Client: The target is a YbaB/EbfC family nucleoid-associated protein from Nocardia: MSDTDPDAALERMMAKVAATQQELAQVRGNGEALGGQVRVTVDIDGRIADLVLDPALHALHLSDVAAAITAAHTTALSWARAAASEIQRDLHEDPCVAAIAHRTAAGGLRKTLARNEPQPIYPDTEQSHPPQVSESGW

The starting minibinder is: DAAIIAFLLAFRRSGGFNFAERQALLNILLRRIRRILRRRREGEEENEEEREREDEELQELFHFLLYVLFSQ

Structure prediction before any mutation:
Amino acid sequence: MSDTDPDAALERMMAKVAATQQELAQVRGNGEALGGQVRVTVDIDGRIADLVLDPALHALHLSDVAAAITAAHTTALSWARAAASEIQRDLHEDPCVAAIAHRTAAGGLRKTLARNEPQPIYPDTEQSHPPQVSESGW
Amino acid sequence: DAAIIAFLLAFRRSGGFNFAERQALLNILLRRIRRILRRRREGEEENEEEREREDEELQELFHFLLYVLFSQ
């Protein structure tokens, strides 16, 4: 692979980004409370994908069950976020990605967003014109 | 470029994106970048100013791609 072709390097990074997104789509986090009587599974957005309640919970006040669900959900979310961070670490450590990410630390995106000009609202999925100045109040 | 930035700003101001919305934005950005790169492989850069403008656009698109990816 020739490093003298920056377009080829960018193609490799785009494939890596797409692959990372596929892995992230499959992230799940699990949490439990009350010795496993409450089990929560969340997706990457923290939505409950599965909730399992043991019948023995009938002996508890509903407030105790609600607190257990909340605790299990919090645990599930922390695991999902940790898994997502691990998946993104490989992309983050790529030298090309790191170099580009550090250059945005000078506020390139913020400078673009801070330009004082109205922003048309139209998602463009086709080839588009040159960049337009945005006005976001950022 | 500016349209993509405006789209990202509008989504951010509306309280964030779920994963499906972020994936859709990433796919839009990826398609735009791929189209530019494919054109370079199949066509020729005959104007140095046009190539420089494309390079700036690619850099901006990739920065936005990373921003969307890492803002989860």

Consultant: All the structures and effects on binding here come from prediction, so they are presumably reasonable guesses, but not measurements.

Client: The first mutant is L58F/Q59E/F62A, on the binder's third helix. L58 rests on target L10, Q59 grazes target R103, and F62 lies against target L10, M13 and I100. How does it fare?

Consultant: It is a poorer predicted binder, so the starting design remains the incumbent, the best so far. F58 still meets target L10, but E59 and A62 have no lasting contact, and the binder shifts, separating its L65 from target V17. The three substitutions come together, so none can be singled out.

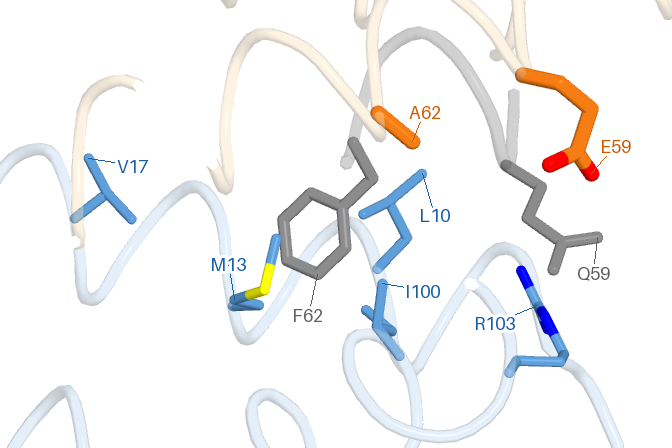
F62A and Q59E near target L10, M13, I100 and R103, with old side chains gray, new ones orange and target residues blue. The close-ups each come from a single predicted structure, whose polar contacts are dashed; the discussion ignores those that don't recur across predictions.

Client: What about L69M? Near the end of that helix, L69 touches target V17, Q21 and L91, and its backbone hydrogen-bonds to target Q88.

Consultant: The modelled interface improves, making this mutant the incumbent. M69 keeps all those contacts and adds target T20. Methionine is longer than leucine and unbranched, which probably lets it reach further along this largely nonpolar patch.

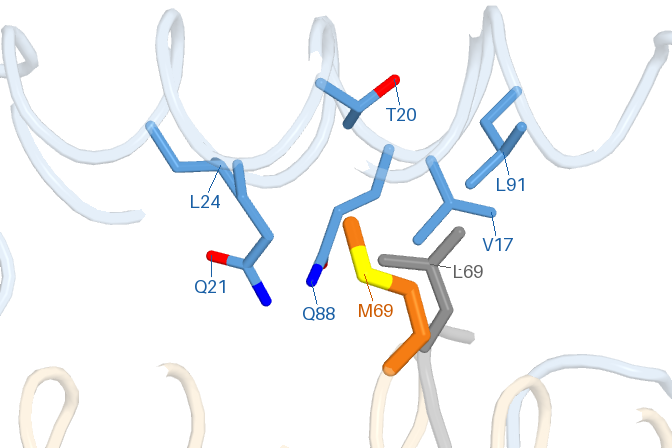
L69M among target V17, T20, Q21, L24, Q88 and L91.

Client: Next is F7R/G16L/L30E. Binder F7, in the first helix, and G16, in the following loop, have no steady target contact. L30, in the second helix, leans on target M14.

Consultant: It outperforms in silico, and all three substitutions are carried forward. R7 and L16 stay clear of the target, while E30 still lies against M14, presumably through the nonpolar stem of its side chain. The pose moves, but the contacts don't explain the gain or show which substitution provides it.

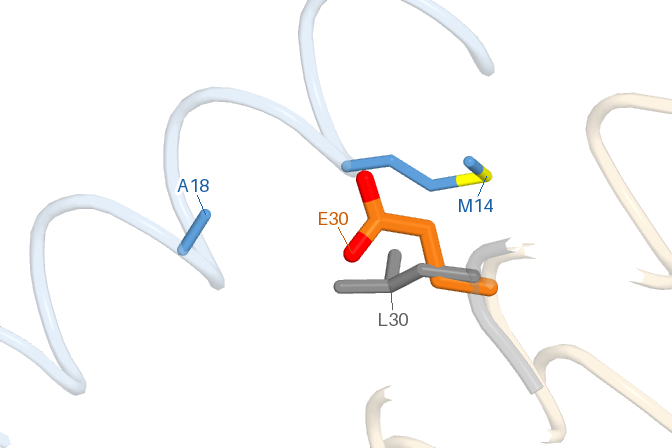
L30E beside target M14 and A18.

Client: And S14G/L37R/R41K? S14, in the first helix, makes no regular contact. In the second, L37 nestles against target D7, L10 and E11, and R41 forms a salt bridge with E11.

Consultant: This is predicted to destabilize the complex severely. R37 pairs with target E11 and hydrogen-bonds to the backbone of D7, but leaves L10. Neither K41 nor G14 holds the target. The new polar bonds may be poor compensation for the leucine's packing and the original bridge, and glycine may also loosen the first helix.

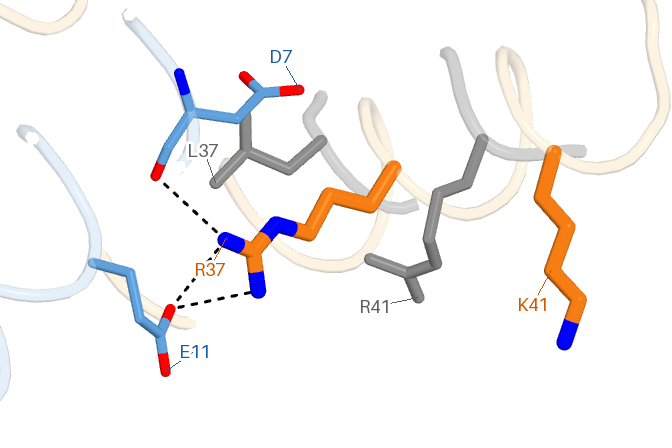
L37R and R41K near target D7 and E11, with the old binder superimposed on the new pose.

Client: What does E21D do? Binder E21 sits early in the second helix, without a lasting target contact.

Consultant: The mutant underperforms in silico. D21 is also out of reach of the target, so contacts offer no explanation. Aspartate generally suits helices less well than glutamate, which could lie behind the altered pose.

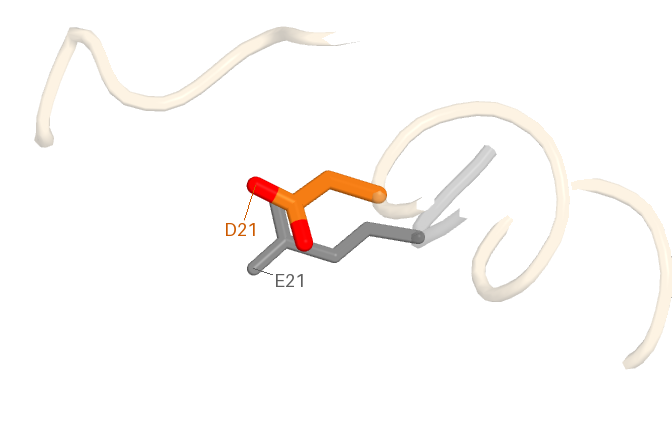
E21D, with no target residue close enough to draw.

Client: How about L37M alone, replacing the leucine that meets target D7, L10 and E11?

Consultant: The modelled interface deteriorates. M37 keeps those partners and adds target M14, but as the binder shifts, its I33 leaves target L10 and its R40 loses a salt bridge to target D7. Leucine's compact shape may hold this end in place better than a longer, more flexible chain.

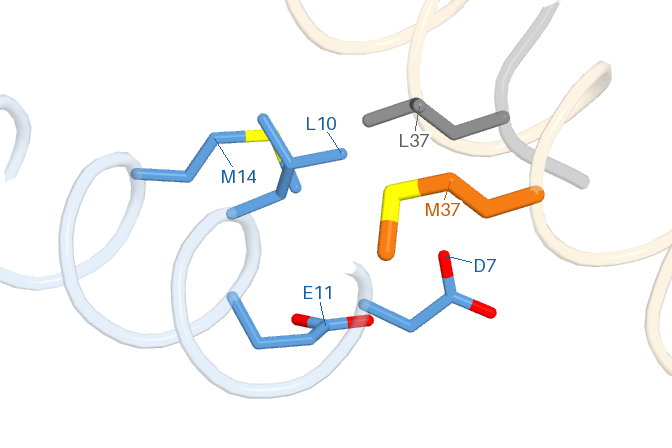
L37M against target D7, L10, E11 and M14.

Client: Next, H63L. In the incumbent, this third-helix histidine has no consistent contact with the target.

Consultant: That gives a poorer predicted binder, even though L63 now touches target T104. The contacts don't account for the loss. Possibly a polar side chain is better suited to this spot beside a target loop.

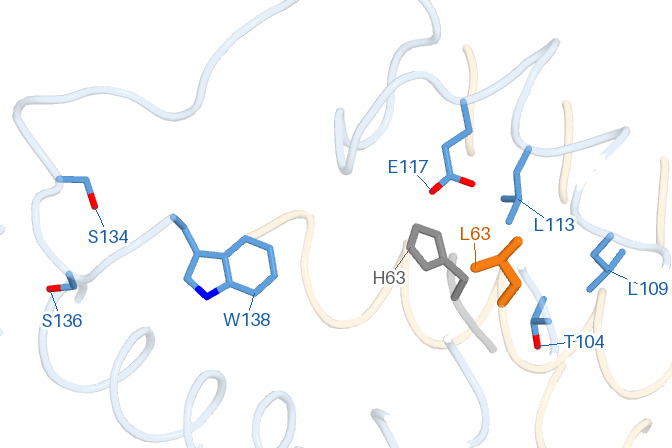
H63L with nearby target residues, including T104, L109 and L113.

Client: What about I5L/N18T/Q59E? Binder I5, in the first helix, is free of the target. N18, in the loop, brushes target D45 and R47, and Q59 now rests on target T104.

Consultant: Predicted binding is about the same, so the incumbent stays. L5 makes no steady contact, T18 brushes the same pair, and E59 only skims target R103 and T104. Binder H63 settles onto T104, perhaps making up for the lighter touch at position 59.

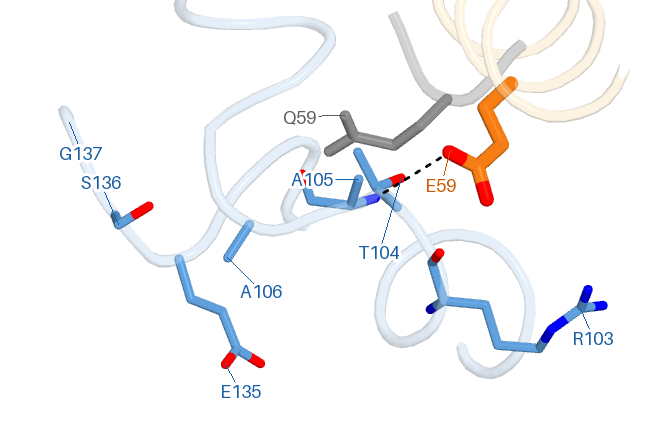
Q59E beside the target stretch that includes R103, T104 and A105.

Client: And R34A? This second-helix arginine only just reaches target M14 and A15.

Consultant: The mutant holds level in silico and is not adopted. A34 loses that faint contact, while binder R12 gains target L113 and binder H63 hydrogen-bonds to target T104. The arginine seems dispensable in this background.

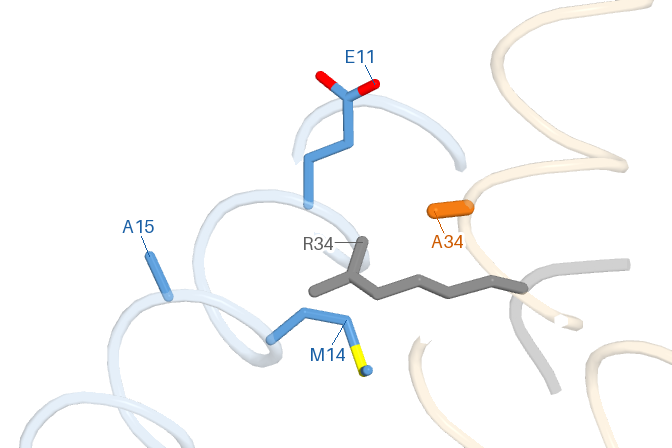
R34A near target E11, M14 and A15.

Client: Now R12Q/L37E/L58N, one substitution per helix. R12 lies against target W138, L37 against target D7, L10 and E11, and L58 against that same L10.

Consultant: The modelled interface deteriorates sharply. Q12 merely grazes target L113, N58 loses its hold, and E37 brings a negative charge close to target E11. The salt bridges from binder R40 and R41 both disappear. Charge repulsion and the loss of two leucines around target L10 are plausible causes, though their shares can't be separated.

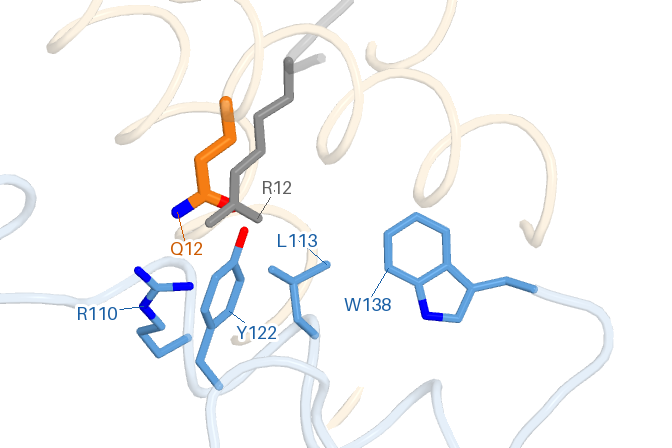
R12Q near target R110, L113, Y122 and W138.

Client: What happens with R40V? Late in the second helix, R40 forms the salt bridge with target D7.

Consultant: It is a far poorer predicted binder. Valine cannot replace the charge pair and makes no steady contact. Binder I33 also comes away from target L10 and M14, and binder L37 from target D7, which suggests that the bridge anchors the neighboring packing.

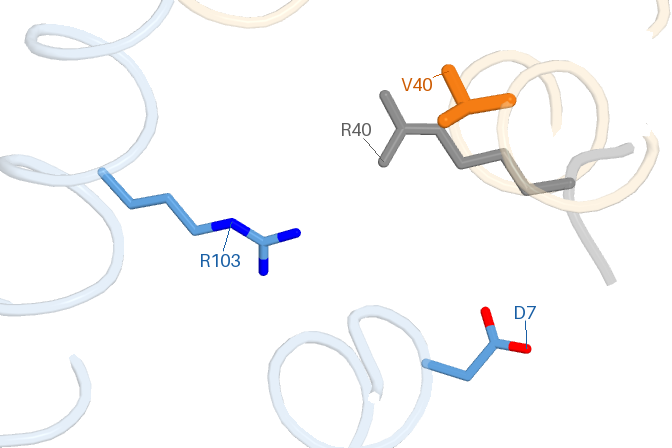
R40V with target D7 and R103.

Client: How does F62A do by itself? The binder's phenylalanine still sits against target L10, M13 and I100.

Consultant: It is predicted to stabilize the complex and becomes the incumbent. A62 hardly touches those residues, but the binder resettles: its Q23 hydrogen-bonds to target Q21, and its L66 reaches target A101. Removing the ring may let the helices seat more comfortably. The first mutant also contained F62A, so its loss probably came from the accompanying substitutions or the different background.

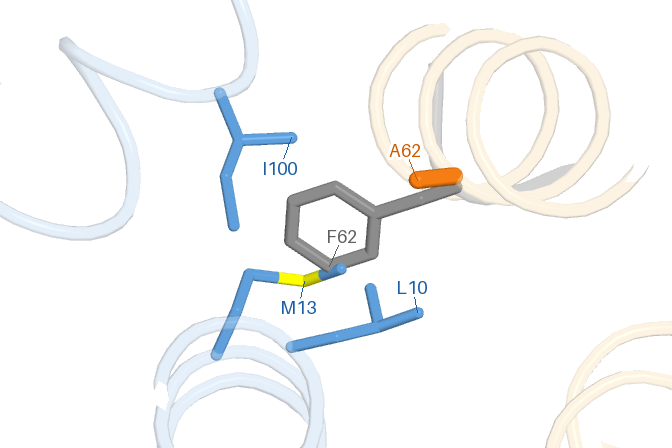
F62A near target L10, M13 and I100, with the old binder superimposed on the new pose.

Client: And I5L on its own, at a first-helix position with no regular target contact?

Consultant: The modelled interface is essentially unchanged, and I5 is retained. L5 doesn't engage the target either, as one might expect from a conservative swap away from the interface.

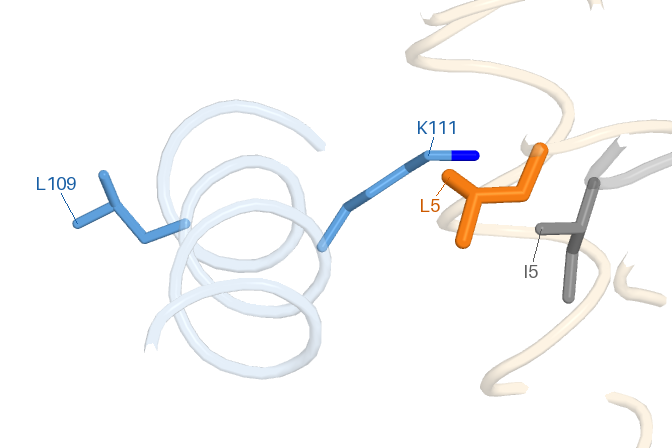
I5L with target L109 and K111.

Client: What about L58F alone? The binder's leucine is still in contact with target L10.

Consultant: It underperforms badly in silico. F58 touches L10 too, but the pose shifts and binder R34 loses a salt bridge that it makes with target E11 in the incumbent. The ring is probably too bulky here, and it may have hurt the first mutant as well.

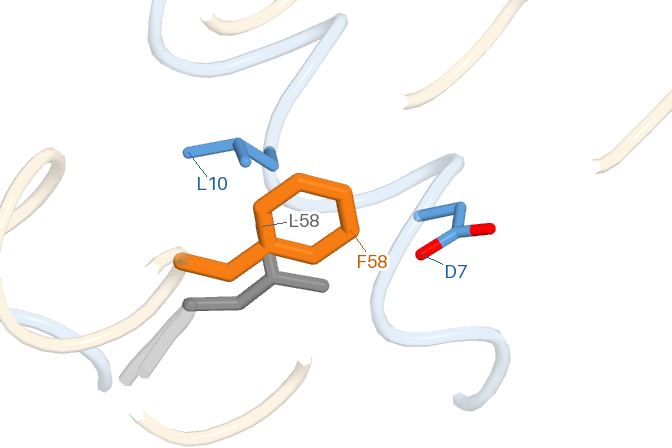
L58F beside target D7 and L10.

Client: Next is F19L, at the start of the second helix. F19 contacts target Q21, L24, A25 and I44, with a backbone hydrogen bond to target D45.

Consultant: It is neither a better nor a poorer predicted binder, so F19 stays. L19 covers target L24, A25, I44 and D45, and its backbone bonds to both Q21 and D45. This patch appears to accept either hydrophobic side chain.

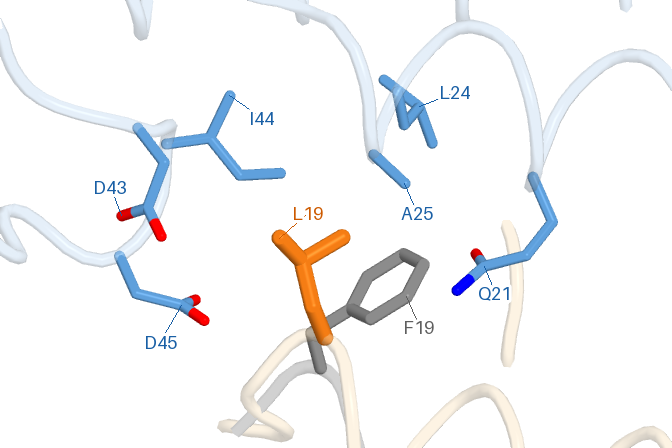
L19 replacing F19 among target Q21, L24, A25, I44 and D45.

Client: And N18T alone? That loop asparagine has only glancing contact with target D45 and R47.

Consultant: It roughly ties with the incumbent in silico and is set aside. T18 touches the same pair just as lightly, so these two small polar residues seem interchangeable.

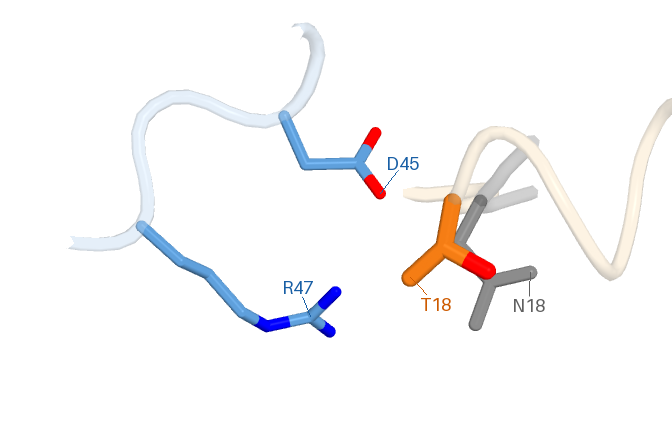
N18T near target D45 and R47.

Client: What does L26V do? In the second helix, L26 leans on target Q21.

Consultant: Predicted stability hardly moves, and L26 is kept. V26 still reaches target Q21. Elsewhere, binder L9 gains target L113 and binder E60 gains target L109, while binder Q23 loses its hydrogen bond to Q21 and binder I33 leaves target L10. These changes may roughly cancel.

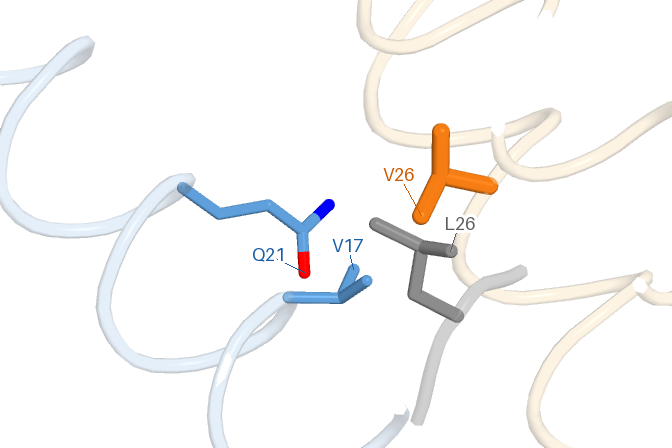
L26V beside target V17 and Q21.

Client: How about L8Q, where the first-helix leucine makes no lasting target contact?

Consultant: The modelled interface is about as good as before, and the incumbent stands. Q8 also stays off the target, which probably explains why a polar residue is tolerated.

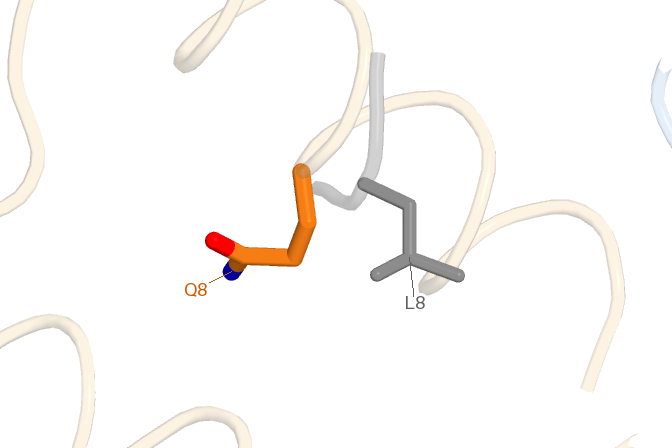
L8Q, with the old binder superimposed on the new pose and no target residue close enough to draw.

Client: And I33Y? This second-helix isoleucine sits against target L10 and M14.

Consultant: It performs about equally in silico, so I33 remains. Y33 keeps both contacts, extends to target D7 and E11, and hydrogen-bonds to E11 and the backbone of D7. However, binder R34 loses its bridge to E11 and its contact with M14. The tyrosine seems to trade one set of interactions for another.

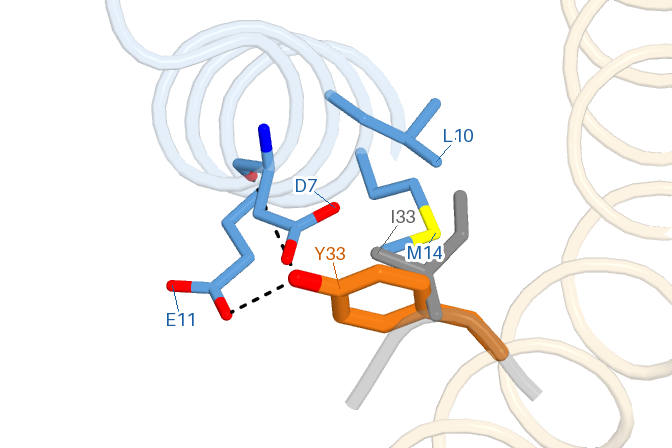
I33Y among target D7, L10, E11 and M14.

Client: Which design is best overall?

Consultant: The one carrying F7R/G16L/L30E/F62A/L69M. It is a far better predicted binder than the start, and its interface is modelled with confidence. Its sequence is: DAAIIARLLAFRRSGLFNFAERQALLNILERRIRRILRRRREGEEENEEEREREDEELQELAHFLLYVMFSQ

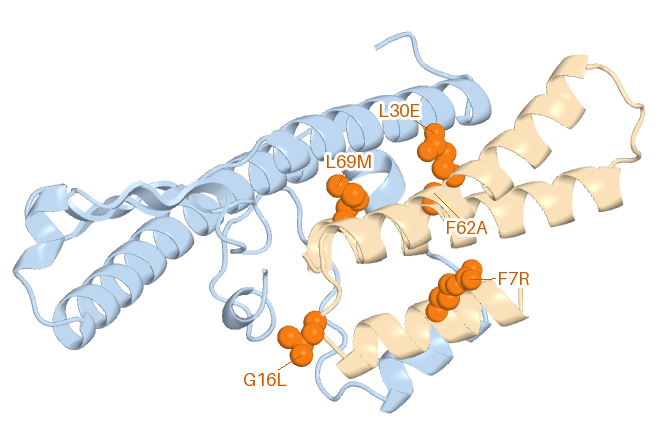
The final complex, with the target pale blue, the binder pale orange and side chains that differ from the start as orange spheres.

Client: So what does this target want from a binder?

Consultant: The predictions favor hydrophobic side chains of the right size along the target's first helix, with positive charges facing its acidic D7 and E11. The clearest preferences are at binder 37 and 58, where leucines flank target L10, and at binder 40, where arginine pairs with target D7. Binder R41 and R34 bridge to target E11, although R34 was dispensable in an earlier background.

On the binder's third helix, the predictions prefer a small alanine at 62 and a methionine at 69 that reaches target V17, T20, Q21 and L91. Binder L65, L66 and F70 extend the packing across target M13, V17, V97 and L91, though their importance is untested. There is more freedom at binder 19, where phenylalanine or leucine covers target L24, A25 and I44, at 26, which takes leucine or valine, and at 33, which takes isoleucine or tyrosine.

The predictions argue against aromatic bulk at binder 58 or 62, removing the arginine at 40, and putting methionine at 37, aspartate at 21 or leucine at 63. Charged residues at 37 also look risky, though they appear only alongside other substitutions. An added contact is not enough by itself, especially when it displaces the packing and salt bridges around target D7, L10 and E11.